Mutating a helical minibinder against nucleoid-associated protein DLM70_04055

The starting design was a 74-residue minibinder that laid its second and third helices against a largely helical, methionine-rich surface of DLM70_04055, a nucleoid-associated protein from Chloroflexota. Every structure and binding outcome here came from calculation, not experiment.

Target sequence (possibly a single domain): MGAGWAEVRGVLNPKMLKQIEQMQADMMKAQEELGAVTVEGSAGGGAVVVVMNGHQQVQSVTIEPEFVDPEDVETLQDAIVAALTNAQDKAQELAQQRMGAATGGLSGLNLPGLP

Starting binder: MLKELEKELEKLKKSIENPEDLQKAMQKLIDTFVEELIKEGDLSDEEQDEYFKFLIESLKILVEEWAKKQKENN

A model of the two together, with the target as the first chain:
């Protein structure tokens, strides 16, 4: 803990400082957890499936063998790009959700009901 | 105080490219907020809490802008 933090504790509202510290810890935890959570993107009616984690790192690509036509490689290439794009969109949504949740107030709405 | 936080928010919005950058940008905005509160030095707890609400909204904007830029780059 640096000298700047000692100065902070003498000036700032203790309740607010605790909230900031908790938010920082939650942000770090969310960043770490994004590496472990996955999403799926697909194209070609499900013939191509890409799995990505929350950091947009590709984990796997699955291609139905009957979708592969050596005479029409362009269709496969387009499906792969589409599946990657779909997976990227979902990974971005996941990251937005998790990092936003760490701030405790992205929605500004009431908490969901607990069952 | 709010002007300095707004300036830092605008700067950070331009620099965000990936999830790793988002976390660093959010941390930088928090650091700027704390620095500006210390410079003010004479704010009540209630006033600090109001500025904290502004920080939360600014962090929300960073996350939204990051998400928007990711879609533009796809």
């Amino acid at each position: 803990m640096g000298a700047g933090w000692a100065e902070v504790r003498g000036v700032l509202n203790p309740k607010m400082l605790k909230q900031i510290e908790q938010m920082q810890a939650d942000m770090m935890k969310a960043q770490e957890e994004l590496g472990a959570v996955t999403v799926e993107g697909s194209a070609g009616g499900g013939a191509v499936v890409v799995v990505m984690n929350g950091h947009q790192q590709v984990q796997s690509v699955t291609i139905e063998p009957e979708f592969v036509d050596p005479e029409d490689v362009e269709t496969l290439q387009d499906a792969i790009v589409a599946a990657l794009t779909n997976a990227q969109d979902k990974a971005q949504e996941l990251a937005q959700q998790r990092m936003g949740a760490a701030t405790g107030g992205l929605s500004g709405l009431n908490l969901p009901g607990l069952p | 105080m709010l002007k300095e936080l707004e300036k830092e928010l605008e700067k950070l919005k331009k620099s965000i490219e990936n999830p790793e950058d988002l976390q660093k940008a959010m941390q930088k905005l928090i650091d700027t907020f704390v620095e500006e509160l210390i410079k003010e030095g004479d704010l009540s707890d209630e006033e600090q809490d109001e500025y904290f609400k502004f920080l939360i909204e600014s962090l929300k904007i960073l996350v939204e802008e990051w998400a928007k830029k990711q879609k533009e780059n796809n």

Binder M26, I30, F33, F52, I56 and L59 formed a greasy core against target M16, I20, M23, M27 and M99. At one end, binder Q48 and D49 hydrogen-bonded to the target's N13 loop. At the other, the binder's C-terminal stretch followed the target helix bearing Q92 and Q96. Each mutant was compared with the parent, meaning the best design up to that point.

M26L sharply reduced predicted binding. The binder's methionine, on helix 2, had rested against target M27 and M99, and the mutant had no reliable docked position. Leucine is similarly hydrophobic but shorter and branched, so it may have fitted poorly between those flexible side chains.

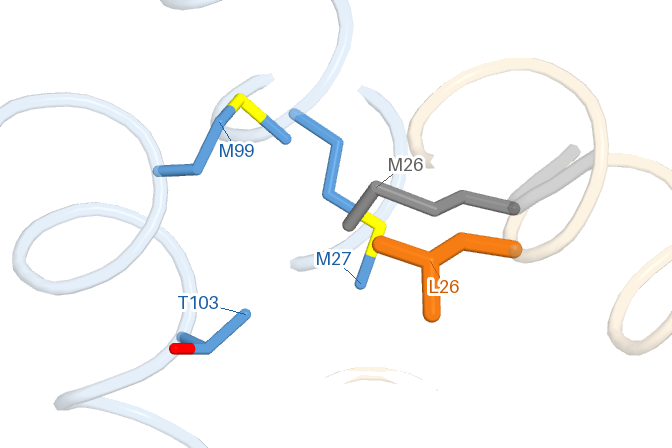
Binder M26L near target M27, M99 and T103, with the old side chain gray, the new one orange and target residues blue. Throughout, dashed lines are the polar contacts of just the one model drawn; some don't hold up in repeat predictions, and the text doesn't count them.

D31E, K60M and Q70M together were strongly disfavored by the calculation. Binder D31 had only grazed target Q24, while K60 and Q70 on helix 3 had leaned on target L106 and Q92. No dependable complex emerged, and the blame could not be divided.

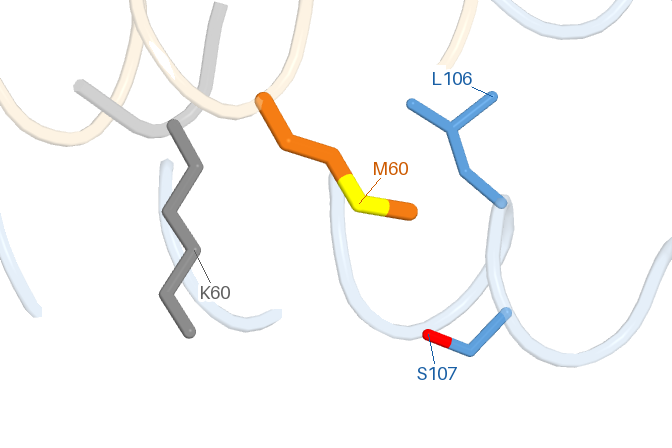
Binder K60M near target L106 and S107.

With I38G, Q48K and D49E, predicted binding fell steeply. Binder I38 had covered target V8, and Q48 and D49 had hydrogen-bonded to target N13. Glycine removes a hydrophobic side chain and tends to weaken helices, but with three mutations and no trustworthy model, the cause stayed open.

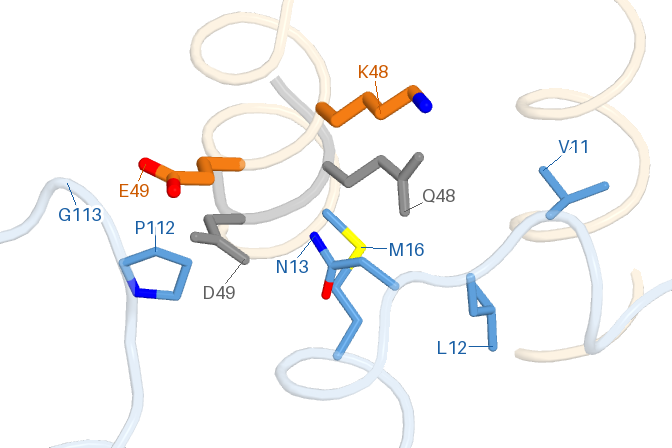
Binder Q48K and D49E near target V11, L12, N13, M16, P112 and G113.

E64D improved predicted binding and became the parent. This helix 3 residue kept its negative charge and just brushed target Q96 both before and after, so the contacts did not explain the gain.

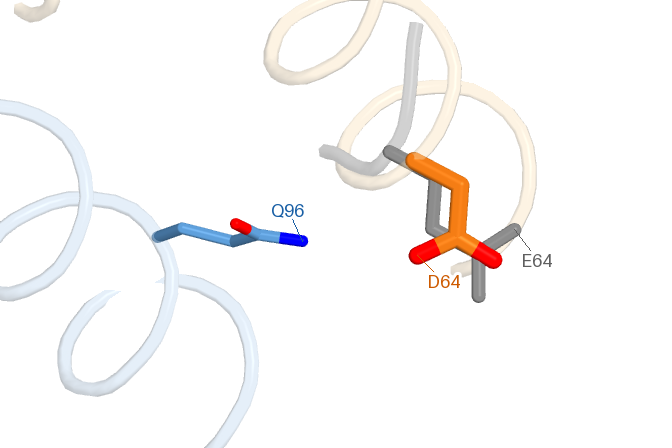
Binder E64D beside target Q96.

The calculation heavily disfavored Q23I. The binder's glutamine, on helix 2, had lain against target M99, and the mutant could not be placed with confidence. Isoleucine branches close to the backbone and may have been the wrong shape there.

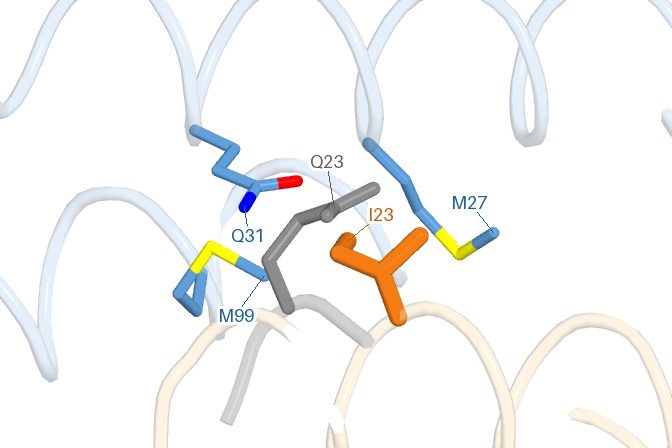
Binder Q23I near target M27, Q31 and M99.

E20Q left predicted binding essentially unchanged, and was not kept. The binder's glutamate had scarcely reached target Q31 and the glutamine made no lasting contact, suggesting that charge mattered little at this edge.

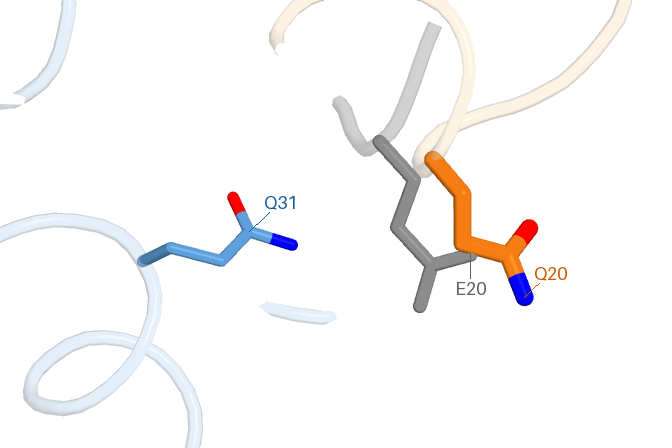
Binder E20Q near target Q31.

Predicted binding was greatly reduced by D49Q. The binder's aspartate had hydrogen-bonded to target N13, and the longer, neutral glutamine gave no convincing complex. That bond was an obvious suspect, though there was no reliable structure to check.

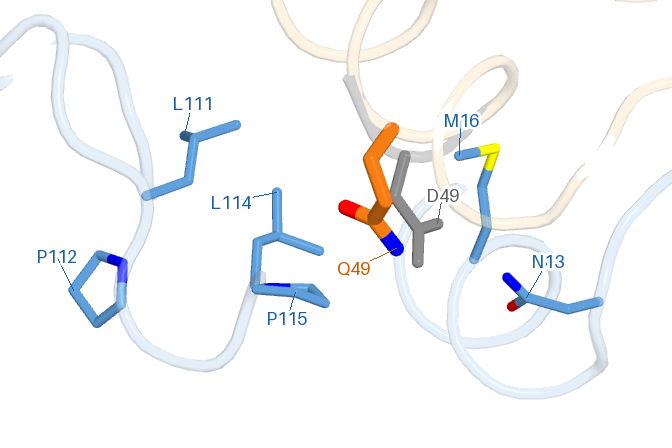
Binder D49Q near target N13, M16, L111, P112, L114 and P115.

Q23W was disfavored by the calculation. Tryptophan extended the contact from target M99 to M27, M28 and Q31, but binder D49 lost its bond to target N13 and binder V63 left target G100. The bulky ring may have gained local contact by disturbing the fit elsewhere.

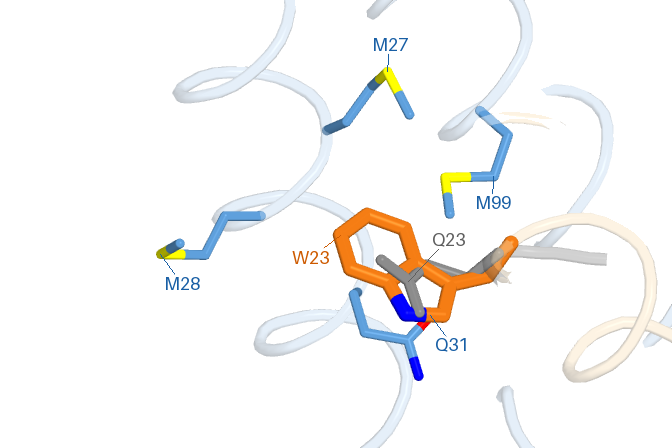
Binder Q23W among target M27, M28, Q31 and M99.

N74G also reduced predicted binding. The binder's terminal asparagine had hydrogen-bonded to target D89, whereas glycine, lacking a side chain, held no steady contact. The distant bond from binder D49 to target N13 went too, so the cost may not have been purely local.

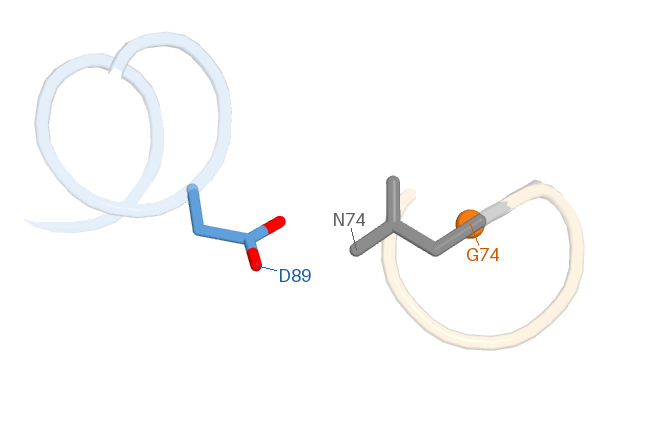
Binder N74G near target D89.

P19V was strongly favored by the calculation and was carried forward. Proline, early in binder helix 2, had only skimmed target Q31, G54 and Q56. Valine settled against target Q31, L34, H55 and M99, plausibly filling a partly hydrophobic recess, and binder Q27 gained a hydrogen bond to target Q24. Binder D49 lost its bond to target N13 here too, so that bond was evidently not essential.

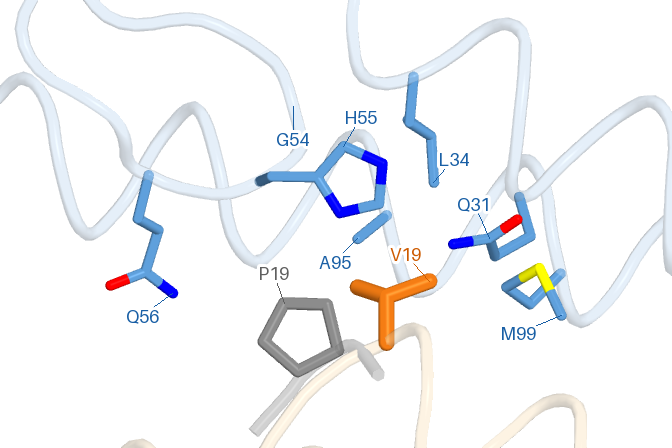
Binder P19V with target Q31, L34, G54, H55, Q56, A95 and M99.

F52Y made no real difference to predicted binding, and the parent stayed. Both rings sat on target M16, Q19 and I20, so the added hydroxyl seemed to be tolerated without contributing.

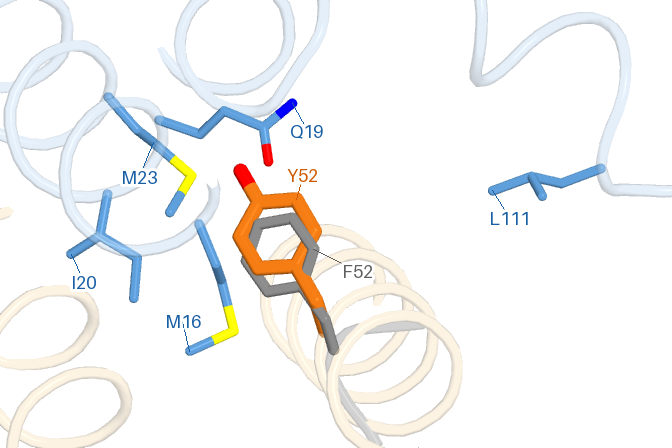
Binder F52Y near target M16, Q19, I20, M23 and L111.

Combining L22F, E35I and I56N cut predicted binding drastically. Binder L22 had touched target M99, I56 had touched target M23, and E35 had no consistent partner. Two hydrophobic contact residues changed at once, one becoming bulkier and one polar, and the uncertain docking singled out neither.

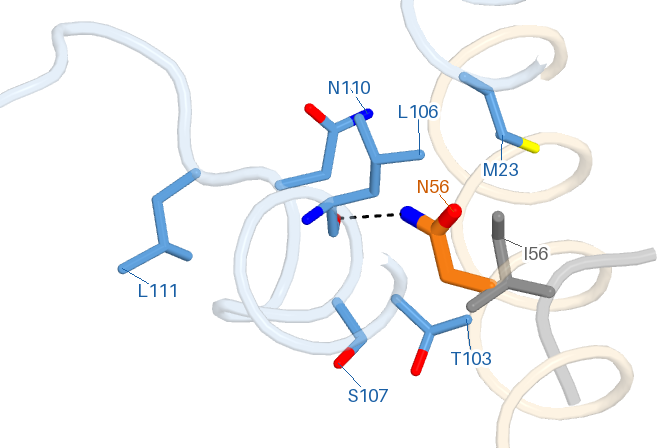
Binder I56N near target M23, T103, L106, S107, N110 and L111.

Q23Y, E35Q and A67Y together improved predicted binding, and all three entered the parent. Binder Y23 lay on target M27, M28, Q31 and M99, as the glutamine by then also did, and position 35 stayed out of contact. Binder Y67 spread across target Q92, E93 and Q96, where alanine had reached only Q96. Nearby, binder K71 gained a salt bridge to target D89, and binder Q70 and N74 gained hydrogen bonds to target Q56 and Q92, although V19 lost much of its packing. Flat rings can cover both methionines and the stems of polar side chains, but no single mutation could be credited.

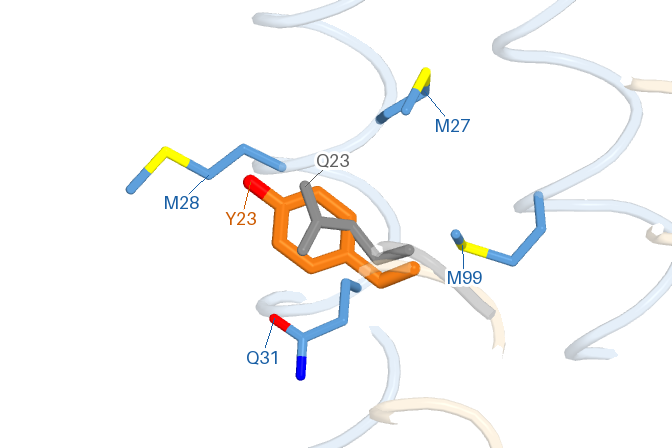
Binder Q23Y among target M27, M28, Q31 and M99.

Y23M was strongly disfavored by the calculation. Methionine kept target Q31 and M99 and reached A30, but gave up M27 and M28, while binder L22 and I30 lost contacts too. Taken with the isoleucine and tryptophan mutants, this suggested that shape mattered more here than hydrophobicity alone.

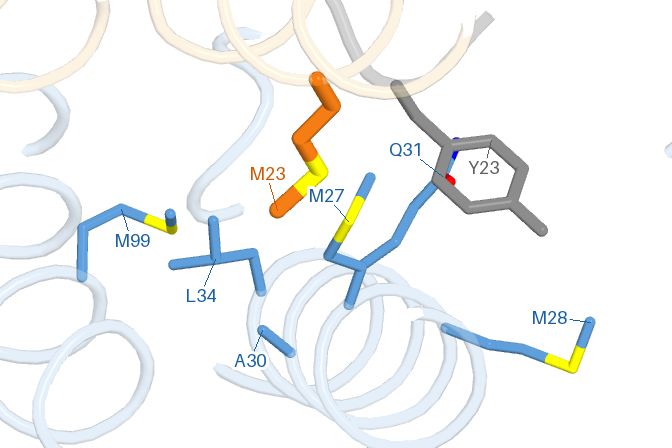
Binder Y23M near target M27, M28, A30, Q31, L34 and M99.

Y67E brought a large reduction in predicted binding. The tyrosine's coverage of target Q92, E93 and Q96 shrank to a faint touch on Q96, and binder L22 and Y23 came off target M99. Losing the ring probably hurt, and the new carboxylate may have been repelled by target E93.

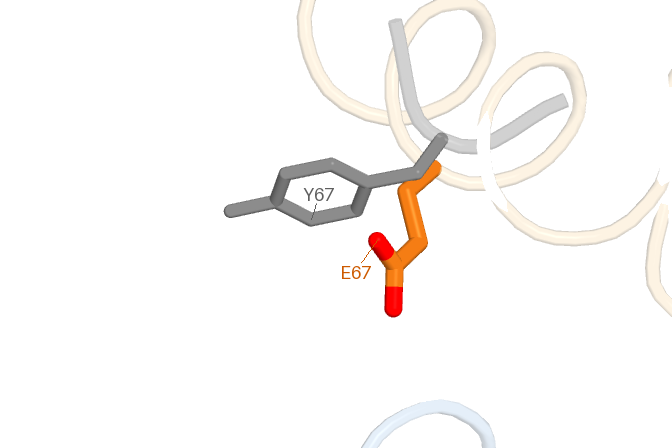
Binder Y67E, with the old binder laid onto the new pose and no target residue near enough to draw.

The combination of F33H, D49E and Y67F reduced predicted binding. Binder F67 retained the tyrosine's partners and E49 reached target M16, but the more polar H33 lost target M16 and hardly met I20. Binder L37 also left target M16. Weaker coverage of that hydrophobic patch was a plausible cause, though not an isolated one.

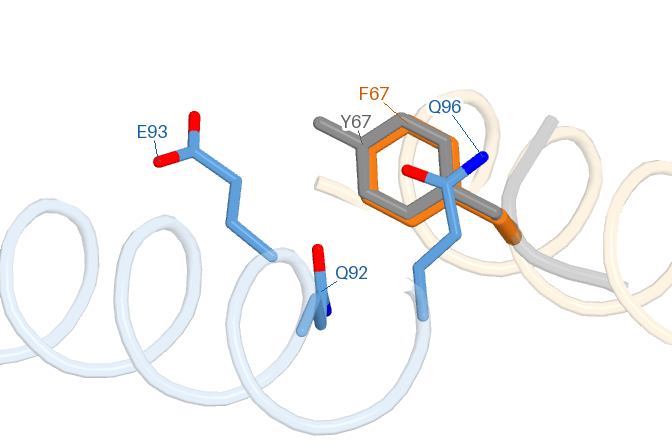
Binder Y67F against target Q92, E93 and Q96.

Predicted binding was about the same with V63N, which was not retained. The binder's valine had nestled against target Q96, M99 and G100. Asparagine kept only Q96 but hydrogen-bonded to its backbone, perhaps offsetting the lost packing.

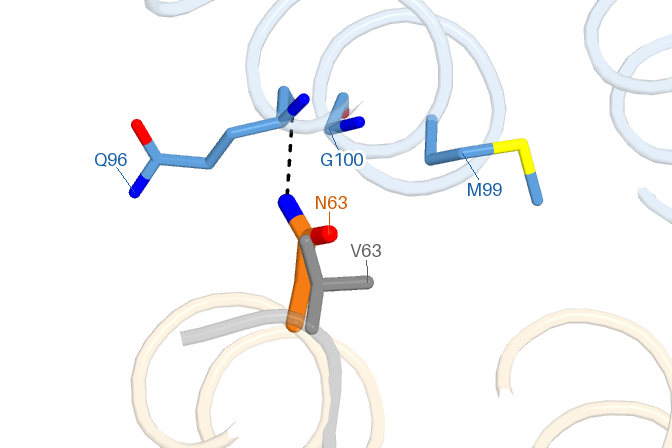
Binder V63N beside target Q96, M99 and G100.

I56N on its own left predicted binding roughly unchanged and was not adopted. Packing on target M23 faded to a light touch, while binder D45 and Q48 gained hydrogen bonds to target N13. The earlier triple mutant therefore more likely suffered from L22F, E35I or the combination, although its parent differed.

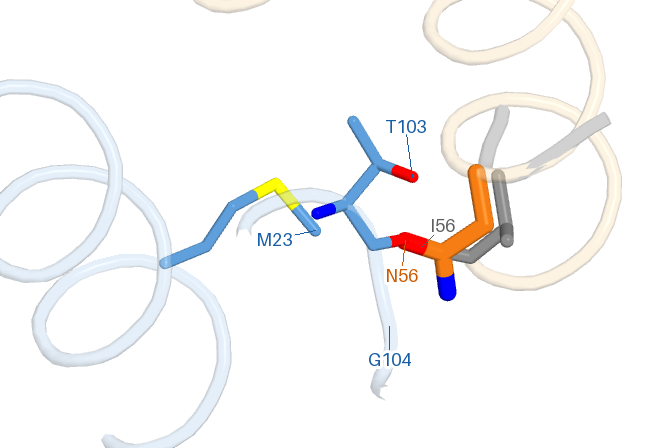
Binder I56N near target M23, T103 and G104.

The calculation was indifferent to Q48E, so the parent stood. The binder's glutamine had touched target L12 and hydrogen-bonded to the backbone of N13. Glutamate lay against target N13 and M16 instead, apparently an even trade.

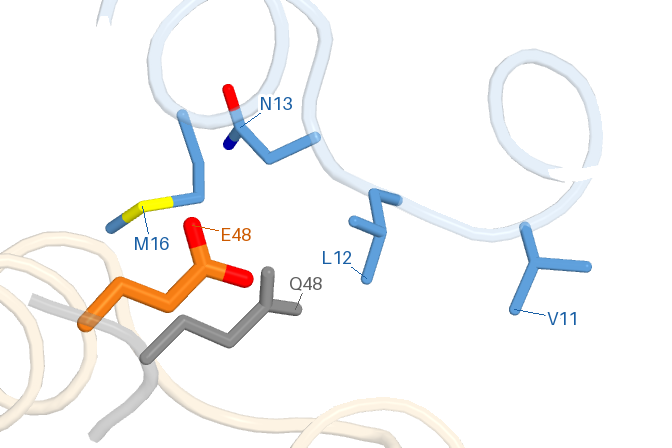
Binder Q48E near target V11, L12, N13 and M16.

The best design overall carried P19V, Q23Y, E35Q, E64D and A67Y. Its interface was confidently modelled, with D64 now hydrogen-bonding to target Q96, and its predicted binding was greatly improved over the start.

Final binder: MLKELEKELEKLKKSIENVEDLYKAMQKLIDTFVQELIKEGDLSDEEQDEYFKFLIESLKILVDEWYKKQKENN

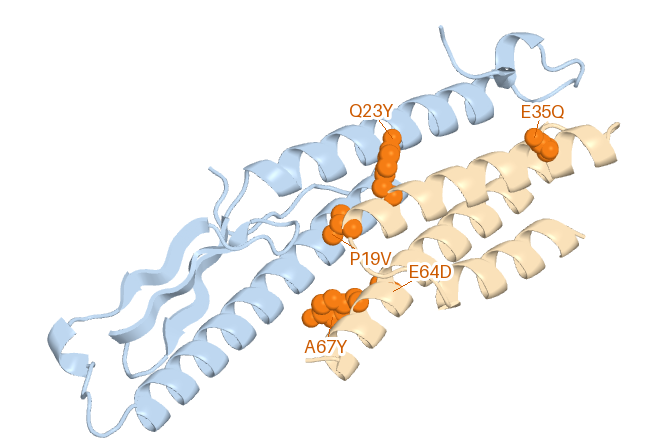
The whole final complex, with the target pale blue, the binder pale orange and side chains that differ from the start as orange spheres.

For this target, the predictions favored well-fitted hydrophobic coverage of its methionines. On the binder, that meant valine rather than proline at 19, tyrosine at 23 over target M27, M28 and M99, and methionine at 26. Binder I30, F33 and an aromatic ring at 52 covered target M16, I20 and M23, though I30 was never varied. Along the target's polar D89 to Q96 stretch, the favored design had aspartate at 64, an aromatic ring at 67, and hydrogen-bonding side chains at 70, 71 and 74, with K71 pairing with target D89.

Binder positions 20, 48, 56 and 63 tolerated the polar swaps tried singly, without predicted gain. The calculations argued against leucine at 26, isoleucine, tryptophan or methionine at 23, glutamine at 49, glutamate at 67 and glycine at 74. Extra hydrophobicity or bulk was not enough in itself: the predictions favored side chains that fitted their patch while leaving the rest of the interface well seated.